A binder for the HPr family phosphocarrier protein of Candidatus Poseidoniia faced a site of mixed chemistry. Nonpolar side chains lay among glutamates and glutamines on a helical face, bordered by a strand and loops. Burying nonpolar surface is generally favorable, but polar groups covered along with it need new partners to replace the water they lose.

Target sequence: MAVENLVTVTNPVGLHARPVAQIVELARSLEVVITINKGETVGHGHSTLSMLAMGVVTGDEVVVRATGKDAEIAVQEVLAVLTSREPS

Starting nanobody (VHH): QVQLVESGGGLVQAGGSLRLSCAASGRTISTYAVGWFRQAPGKEREFVAAITAILGITYYADSVKGRFTISRDNAKNTVYLQMNSLKPEDTAVYYCAAARYFIYFDDLERYAEYWGQGTQVTVSS

Here is the predicted structure of the unmutated complex.
């Protein structure tokens, strides 16, 4: 199964250390492959470094993609990370 | 099939507290996001709070931030809404809803697969 959604990042810190750690945790706990795209730049959900290197900040538009058994819930959880203003 | 039942509503004075419960029966909702919505007489139903299934990320309407807390206990198959510092404008019927897929928290209502029947909260001045 493949799922993707365009989203505007409203998380006040963008794709920084804590949001990245949440996405890595998610990718490891589910049967899924997660990617995030900002234009030509790609971050991989299993790779902390690749996601930090994207330079995604608040206000950026990104595409969240997931493939696998858990693709639907994975995209939903990543969207929550990117739009969250509250600590989990 | 999942059945959601809200409880914990009632009459309370302004400044008081209530804790709402949204208990699921049938199948577990541990893989569902859960949201609370409310509707006052003559108004549109509005989003109150939501919590995600896996990471437990929470989102609140601006009108309740700092006063309400959503939480979940998957062992009890239940989601809670702790409501503190209640105001007369919080008077409404409160509903819980469960969804597996949605794009934004604001859209959880559109994608909800299951709804409870509602519990009345009345805050007197």

All structures and outcomes here were computed predictions, with no experimental check. Residues are numbered sequentially along each chain, not by an antibody scheme. Each round compared a variant with the reference, the best design up to that point.

## Round 1: Y101R

Against the starting reference, Y101R was predicted to be about equivalent. In the binder's CDR3 loop, Tyr101 had rested against target Glu72, and arginine formed a salt bridge there instead. The cost of desolvating the charges may have offset their attraction. The mutation was not kept.

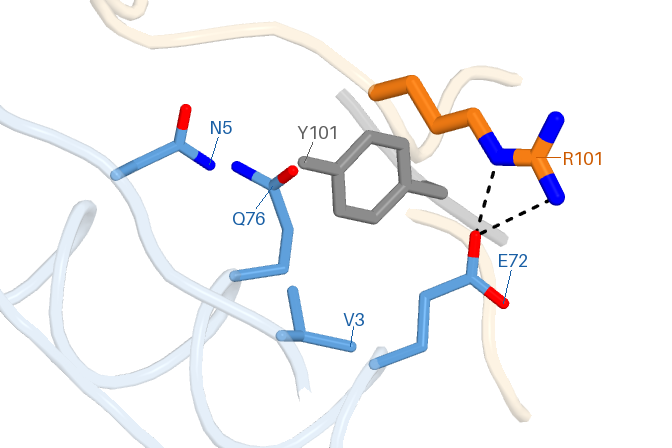
Y101R beside target Glu72 and Gln76, with the old side chain in gray, the new one in orange and target residues in blue. Each close-up shows one of several predicted models, with close polar atoms joined by dashes; the text follows the consensus of the predictions, so the two can differ.

## Round 2: T52H, I103H, Y104M

Together, T52H, I103H and Y104M probably impaired binding severely, according to the prediction. Binder Thr52, in CDR2, had hydrogen-bonded to target Glu77, while in CDR3 Ile103 had touched target Asn5 and Tyr104 had covered target Val7 and Thr83. The variant could not be placed reliably, and no single mutation could be blamed.

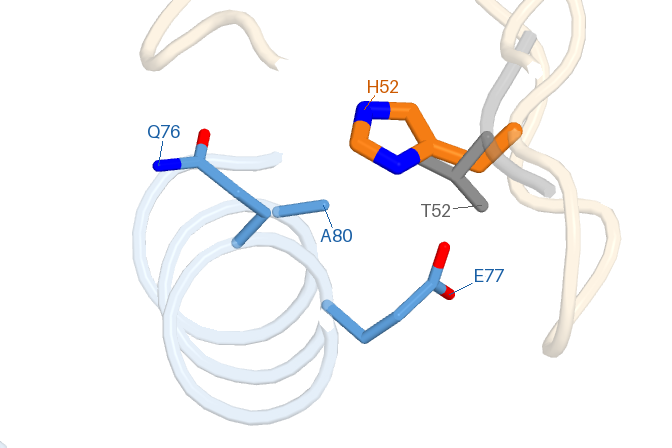
T52H with target Gln76, Glu77 and Ala80.

## Round 3: A53G

The A53G mutant was classed as strongly reducing predicted affinity. Binder Ala53 had hydrogen-bonded to target Glu77 through its backbone. Glycine could in principle do the same, yet no dependable binding position emerged. Its extra flexibility may have unsettled the CDR2 shape that presented this backbone.

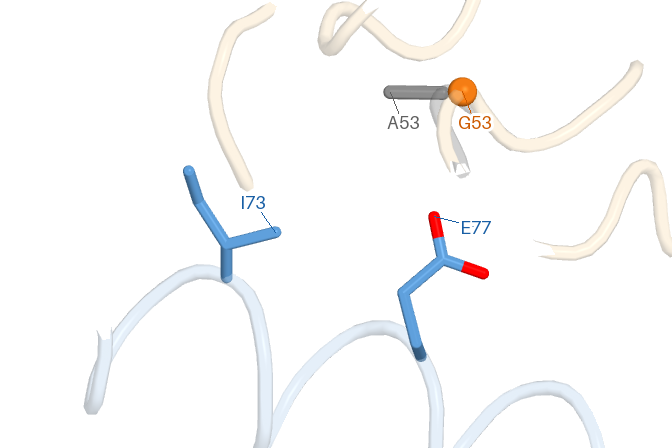
A53G with target Ile73 and Glu77.

## Round 4: F102H

When the binder was modified through F102H, its computed affinity fell steeply. Phe102 in CDR3 had lain against target Gln76, whereas the histidine variant had no well-defined placement. A smaller, more polar ring was perhaps a poor substitute for that nonpolar surface.

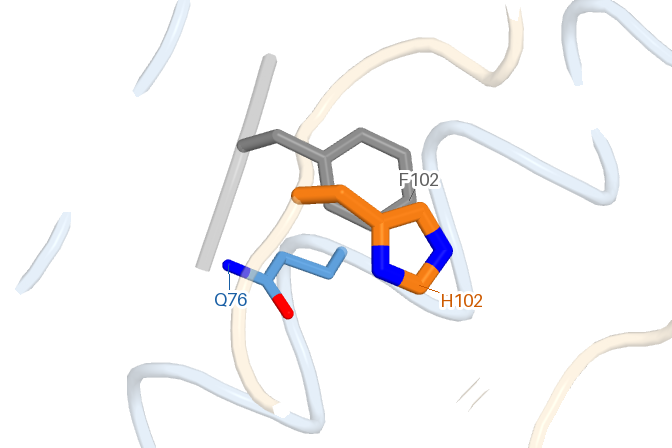
F102H with target Gln76.

## Round 5: T31I, L55I, I57F

Introducing T31I, L55I and I57F was predicted to lower binding greatly. Thr31 in CDR1 had contacted target Ile73. In CDR2, Leu55 had met target Leu26 and Glu77, and Ile57 had met target Ala80 and Val81. The complex became uncertain although all the replacements were hydrophobic, suggesting that shape mattered at one or more of these positions.

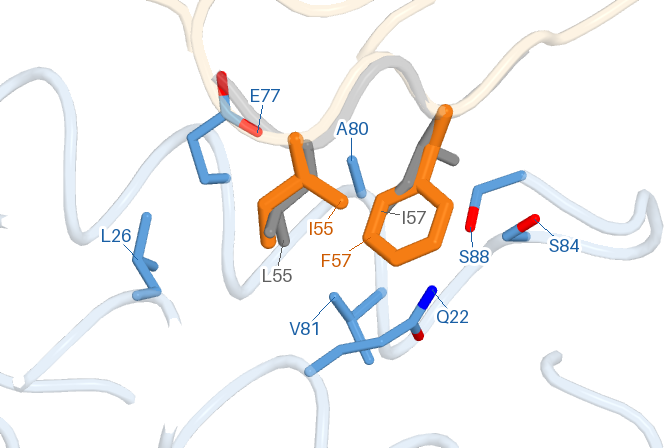
L55I and I57F, with the variant laid onto the earlier design's pose, near target Leu26, Glu77, Ala80 and Val81.

## Round 6: T52S, Y101R, I103D

The variant carrying T52S, Y101R and I103D had increased predicted affinity and became the reference. Binder Ser52 preserved the hydrogen bond to target Glu77, while Arg101 only grazed target Gln76, replacing tyrosine's contact with target Glu72. Binder Asp103 hydrogen-bonded to target Asn5, where isoleucine had merely packed. Elsewhere, binder Leu55 traded packing against target Glu77 for Gln22, and binder Tyr59 reached target Arg85. Giving the asparagine a polar partner plausibly helped, but this round could not divide the credit.

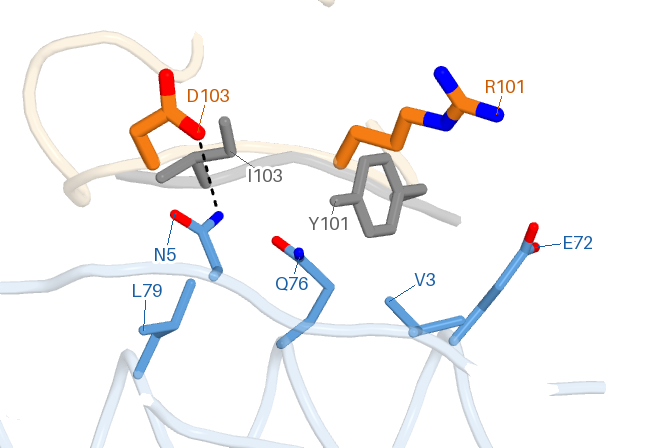
I103D and Y101R with target Asn5, Glu72 and Gln76.

## Round 7: D103Y

Compared with the new reference, D103Y was computed to be worse. Binder Tyr103 leaned on target Asn5 without aspartate's hydrogen bond, suggesting that the polar pairing had been useful. Binder Arg101 gained a salt bridge to target Glu72, but this did not rescue the variant.

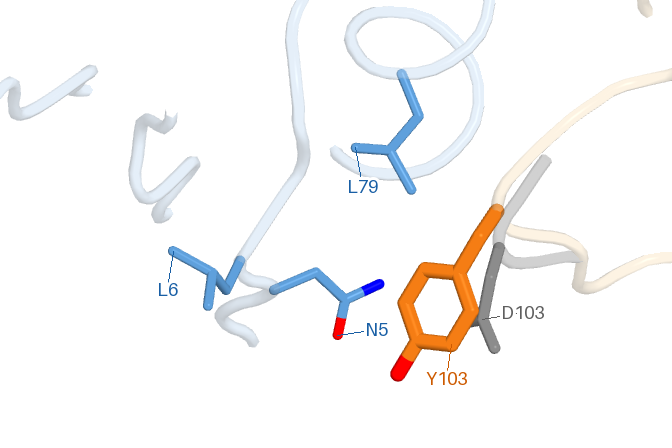
D103Y with target Asn5, Leu6 and Leu79.

## Round 8: S52G

S52G was predicted to impair binding badly. It removed the binder hydroxyl that had bonded to target Glu77, and the nanobody no longer had a trustworthy position. Both the missing donor and a looser CDR2 backbone could have contributed.

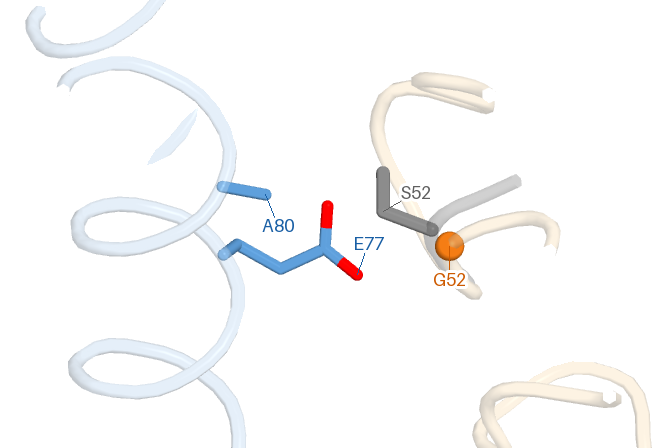
S52G with target Glu77 and Ala80.

## Round 9: L55Y, F102Y, Y104N

The mutant combining L55Y, F102Y and Y104N was classed as affinity-reducing in the prediction. Binder Tyr55 added packing against target Glu77 and Val81 and a hydrogen bond to the backbone of target Gln22. Binder Tyr102 stayed against target Gln76, now bonding to that residue's backbone. Binder Asn104, however, made no lasting contact, whereas tyrosine had covered target Val7 and Thr83 and bonded to the backbone of Thr8. That loss may have outweighed the gains.

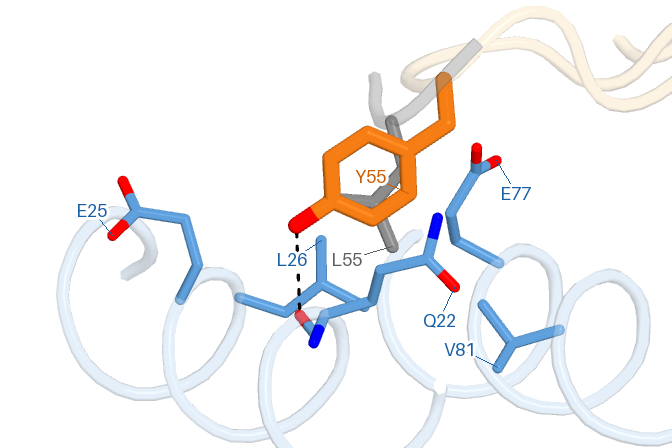
L55Y with target Gln22, Leu26, Glu77 and Val81.

## Round 10: S52I

With the binder altered through S52I, modelled affinity fell sharply. Isoleucine could not replace serine's hydrogen bond to target Glu77, and no convincing complex formed. Taken with the glycine result, this suggested that binder position 52 needed a hydroxyl beside the carboxylate.

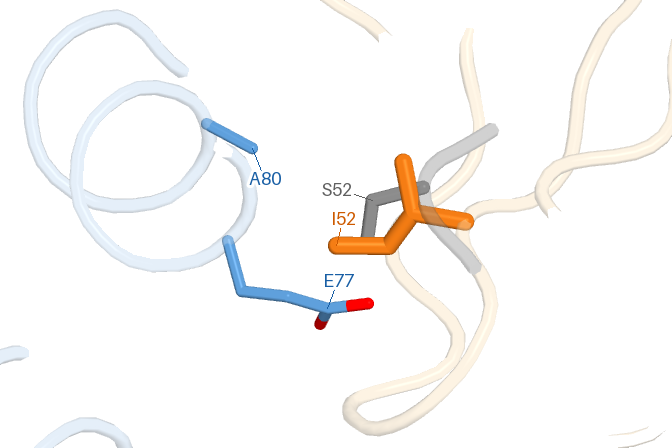
S52I with target Glu77 and Ala80.

## Round 11: R101Y, F102W, D103L

Introducing R101Y, F102W and D103L lowered predicted binding. Binder Tyr101 hydrogen-bonded to target Glu72 and packed against it and Gln76, while binder Trp102 preserved phenylalanine's contacts with target Gln76. Binder Leu103 touched target Asn5 without a hydrogen bond, and binder Thr31 left target Ile73. The lost bond echoed round 7, though the other mutations may have shared responsibility.

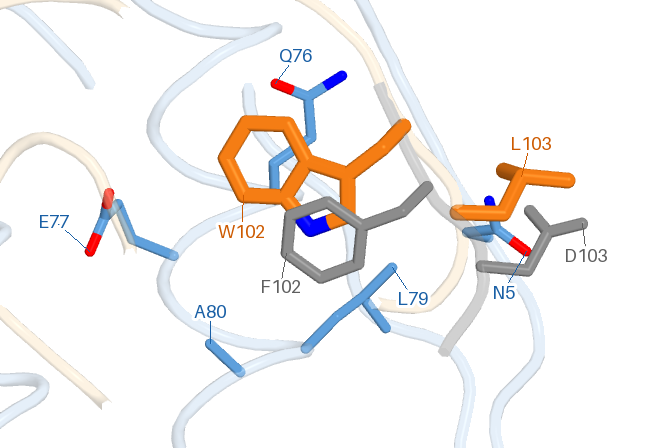
F102W and D103L with target Asn5, Gln76, Leu79 and Ala80.

## Round 12: F102T

The F102T variant had greatly decreased computed affinity relative to the reference. Binder Thr102 kept the backbone hydrogen bond to target Gln76 but lost the ring's packing. Binder Tyr59 gained hydrogen bonds to target Ala80 and Thr83, while binder Leu55 left target Gln22 and binder Tyr104 lost its bond to target Thr8. The ring thus seemed to help seat the wider interface.

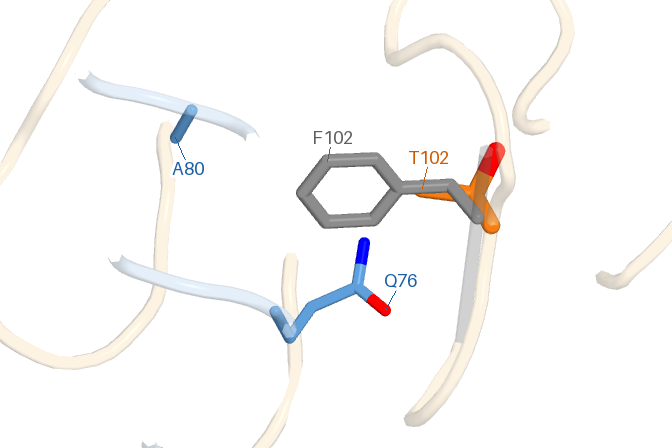
F102T with target Gln76 and Ala80.

## Round 13: S52T, L55I, F105Y

Against the reference, S52T, L55I and F105Y together were predicted to be far worse. Binder Ser52 and Leu55 had engaged target Glu77, the leucine also touching Gln22 and Leu26, and Phe105 in CDR3 had covered target Ala80. The variant's contacts were too uncertain to read. Because the starting design had accommodated Thr52, the other two mutations were likelier causes.

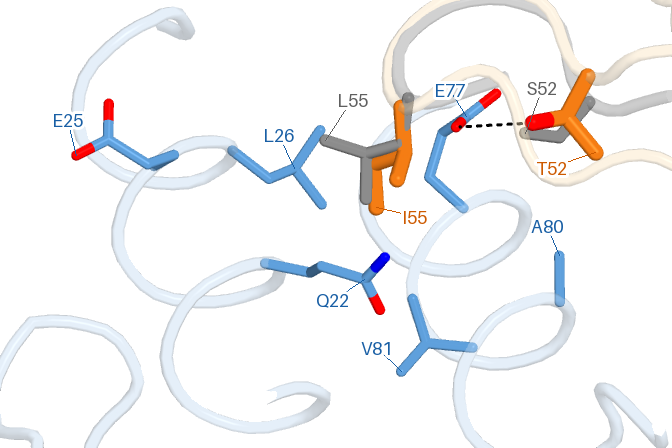
L55I and S52T with target Gln22, Leu26, Glu77 and Ala80.

## Round 14: S52R, I57Y, F102Y

Judging by the prediction, S52R, I57Y and F102Y probably weakened binding drastically. Each enlarged a binder side chain already in contact, respectively with target Glu77, with Ala80 and Val81, and with Gln76. No reliable arrangement emerged. Although arginine can pair with glutamate, the combined bulk may have crowded the helix.

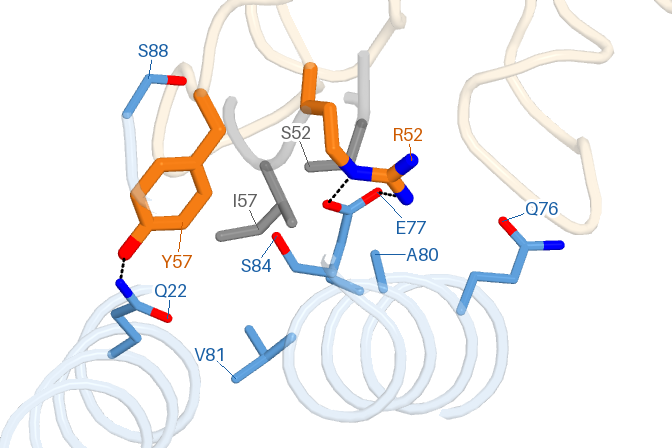
I57Y and S52R with target Gln76, Glu77, Ala80 and Val81.

## Round 15: F102S

The F102S mutant was computed to be strongly affinity-reducing. Serine removed the binder ring that had lain on target Gln76, leaving the binding geometry unresolved. As with histidine and threonine, a smaller polar side chain apparently could not supply the packing.

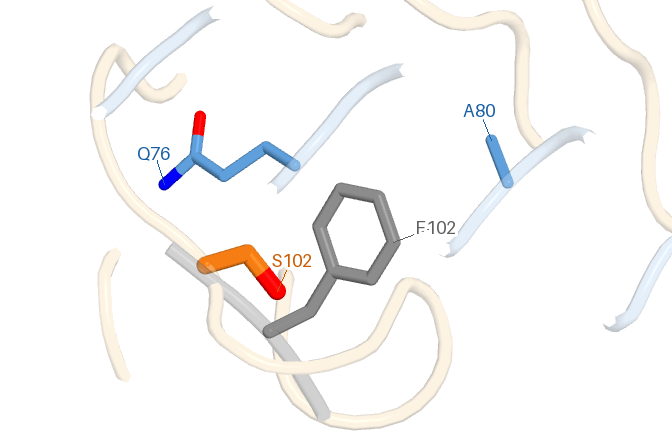
F102S with target Gln76 and Ala80.

## Round 16: G56Y, Y111N, E113D

The binder was modified through G56Y, Y111N and E113D, and its predicted affinity rose, so all three were carried forward. Tyr56 in CDR2 only brushed target Glu77, as glycine had, and CDR3 positions 111 and 113 had no persistent target contact before or after. Binder Phe105 gained contact with target Ser84, while binder Thr31 lost target Ile73. These small shifts did not clearly explain the improvement.

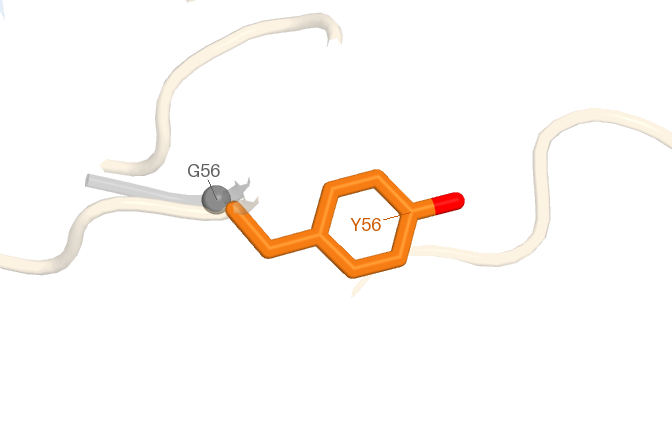
G56Y, with no target residue close enough to be drawn.

## Round 17: A99V

Introducing A99V raised predicted binding, and this variant became the reference. Neither alanine nor valine at this CDR3 position consistently touched the target, so the contacts offered no explanation. The larger side chain might have supported the loop from within the nanobody.

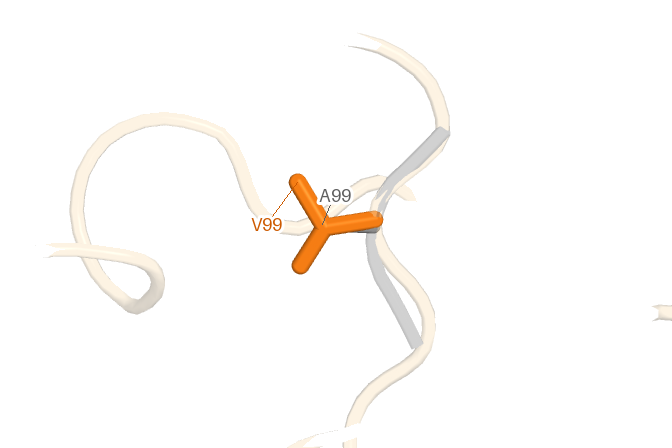
A99V, with no target residue near enough to be shown.

## Round 18: F105H

For the F105H variant, modelled affinity decreased steeply relative to the reference. Binder Phe105 had covered target Ala80, Thr83 and Ser84, with a backbone hydrogen bond to Thr83. Histidine instead touched and hydrogen-bonded to target Thr10. Binder Tyr59 shifted from target Arg85 to the vacated patch, binder Thr58 lost its bond to target Ser84, and binder Phe102 left target Leu79. The new polar contacts seemed poor compensation for the phenyl ring's fit.

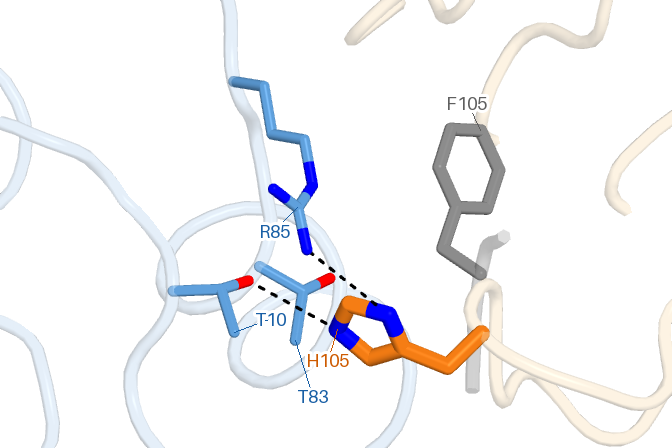
F105H, with the old binder laid onto the new pose, near target Thr10, Thr83 and Arg85.

## Round 19: I54W, I57V, D103Y

Compared with the reference, I54W, I57V and D103Y together were computed to be much worse. Trp54 in CDR2 kept target Leu26 and Glu77 but exchanged Ile73 for Leu30 and a hydrogen bond to Ser29. The shorter binder Val57 kept target Ala80 but lost Val81. Binder Tyr103 rested on target Asn5, which aspartate by then only skimmed. Binder Thr31 and Leu55 regained packing, while binder Tyr104 and Asp106 lost theirs against target Thr10 and Arg85, respectively. Reshaping CDR2 may have disturbed CDR3, although D103Y had also been unfavorable alone.

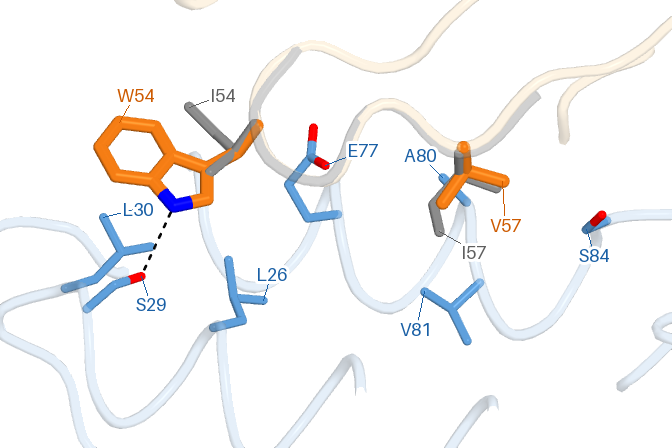
I54W and I57V with target Leu26, Ser29, Leu30, Ala80 and Val81.

## What the predictions favored

The best design was the round 17 variant, carrying T52S, G56Y, A99V, Y101R, I103D, Y111N and E113D. It was predicted to bind far better than the starting nanobody, with a confidently modelled interface.

Final sequence: QVQLVESGGGLVQAGGSLRLSCAASGRTISTYAVGWFRQAPGKEREFVAAISAILYITYYADSVKGRFTISRDNAKNTVYLQMNSLKPEDTAVYYCAAVRRFDYFDDLERNADYWGQGTQVTVSS

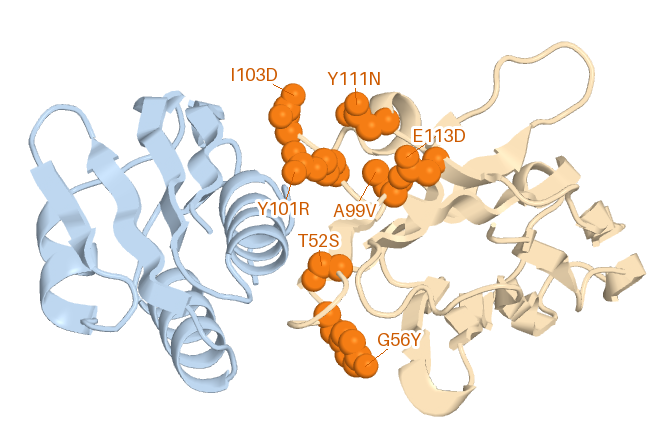
The whole final complex, with the target in pale blue, the binder in pale orange and side chains that differ from the start as orange spheres.

The predictions favored a CDR2 that surrounded target Glu77 with hydrogen bonds, from a small hydroxyl side chain at binder position 52 and the backbone of Ala53, Ile54 and Leu55. Around them, the binder's aliphatic Ile54, Leu55 and Ile57 covered target Leu26, Ile73, Ala80 and Val81.

In CDR3, they favored phenylalanine at 102, against target Gln76, Leu79 and Ala80, and at 105, against target Ala80, Thr83 and Ser84. Binder Tyr104 lay along target Val7, Thr8 and Thr10, though it was never mutated alone. Aspartate was preferred to tyrosine at binder position 103, and valine to alanine at 99. Salt bridges from binder Arg100 to target Glu72 and from binder Asp106 to target Arg85 also appeared, as did contacts from binder residues 58 to 60 with the target's terminal loop, but none was tested directly.

The clearest things to avoid in the binder were glycine at 52 or 53, isoleucine at 52, and smaller polar replacements for Phe102 or Phe105. Larger rings at 54, 55 and 57 were also suspect, though they were tried only in combinations. Extra hydrogen bonds did not rescue predicted binding when this aromatic packing was lost.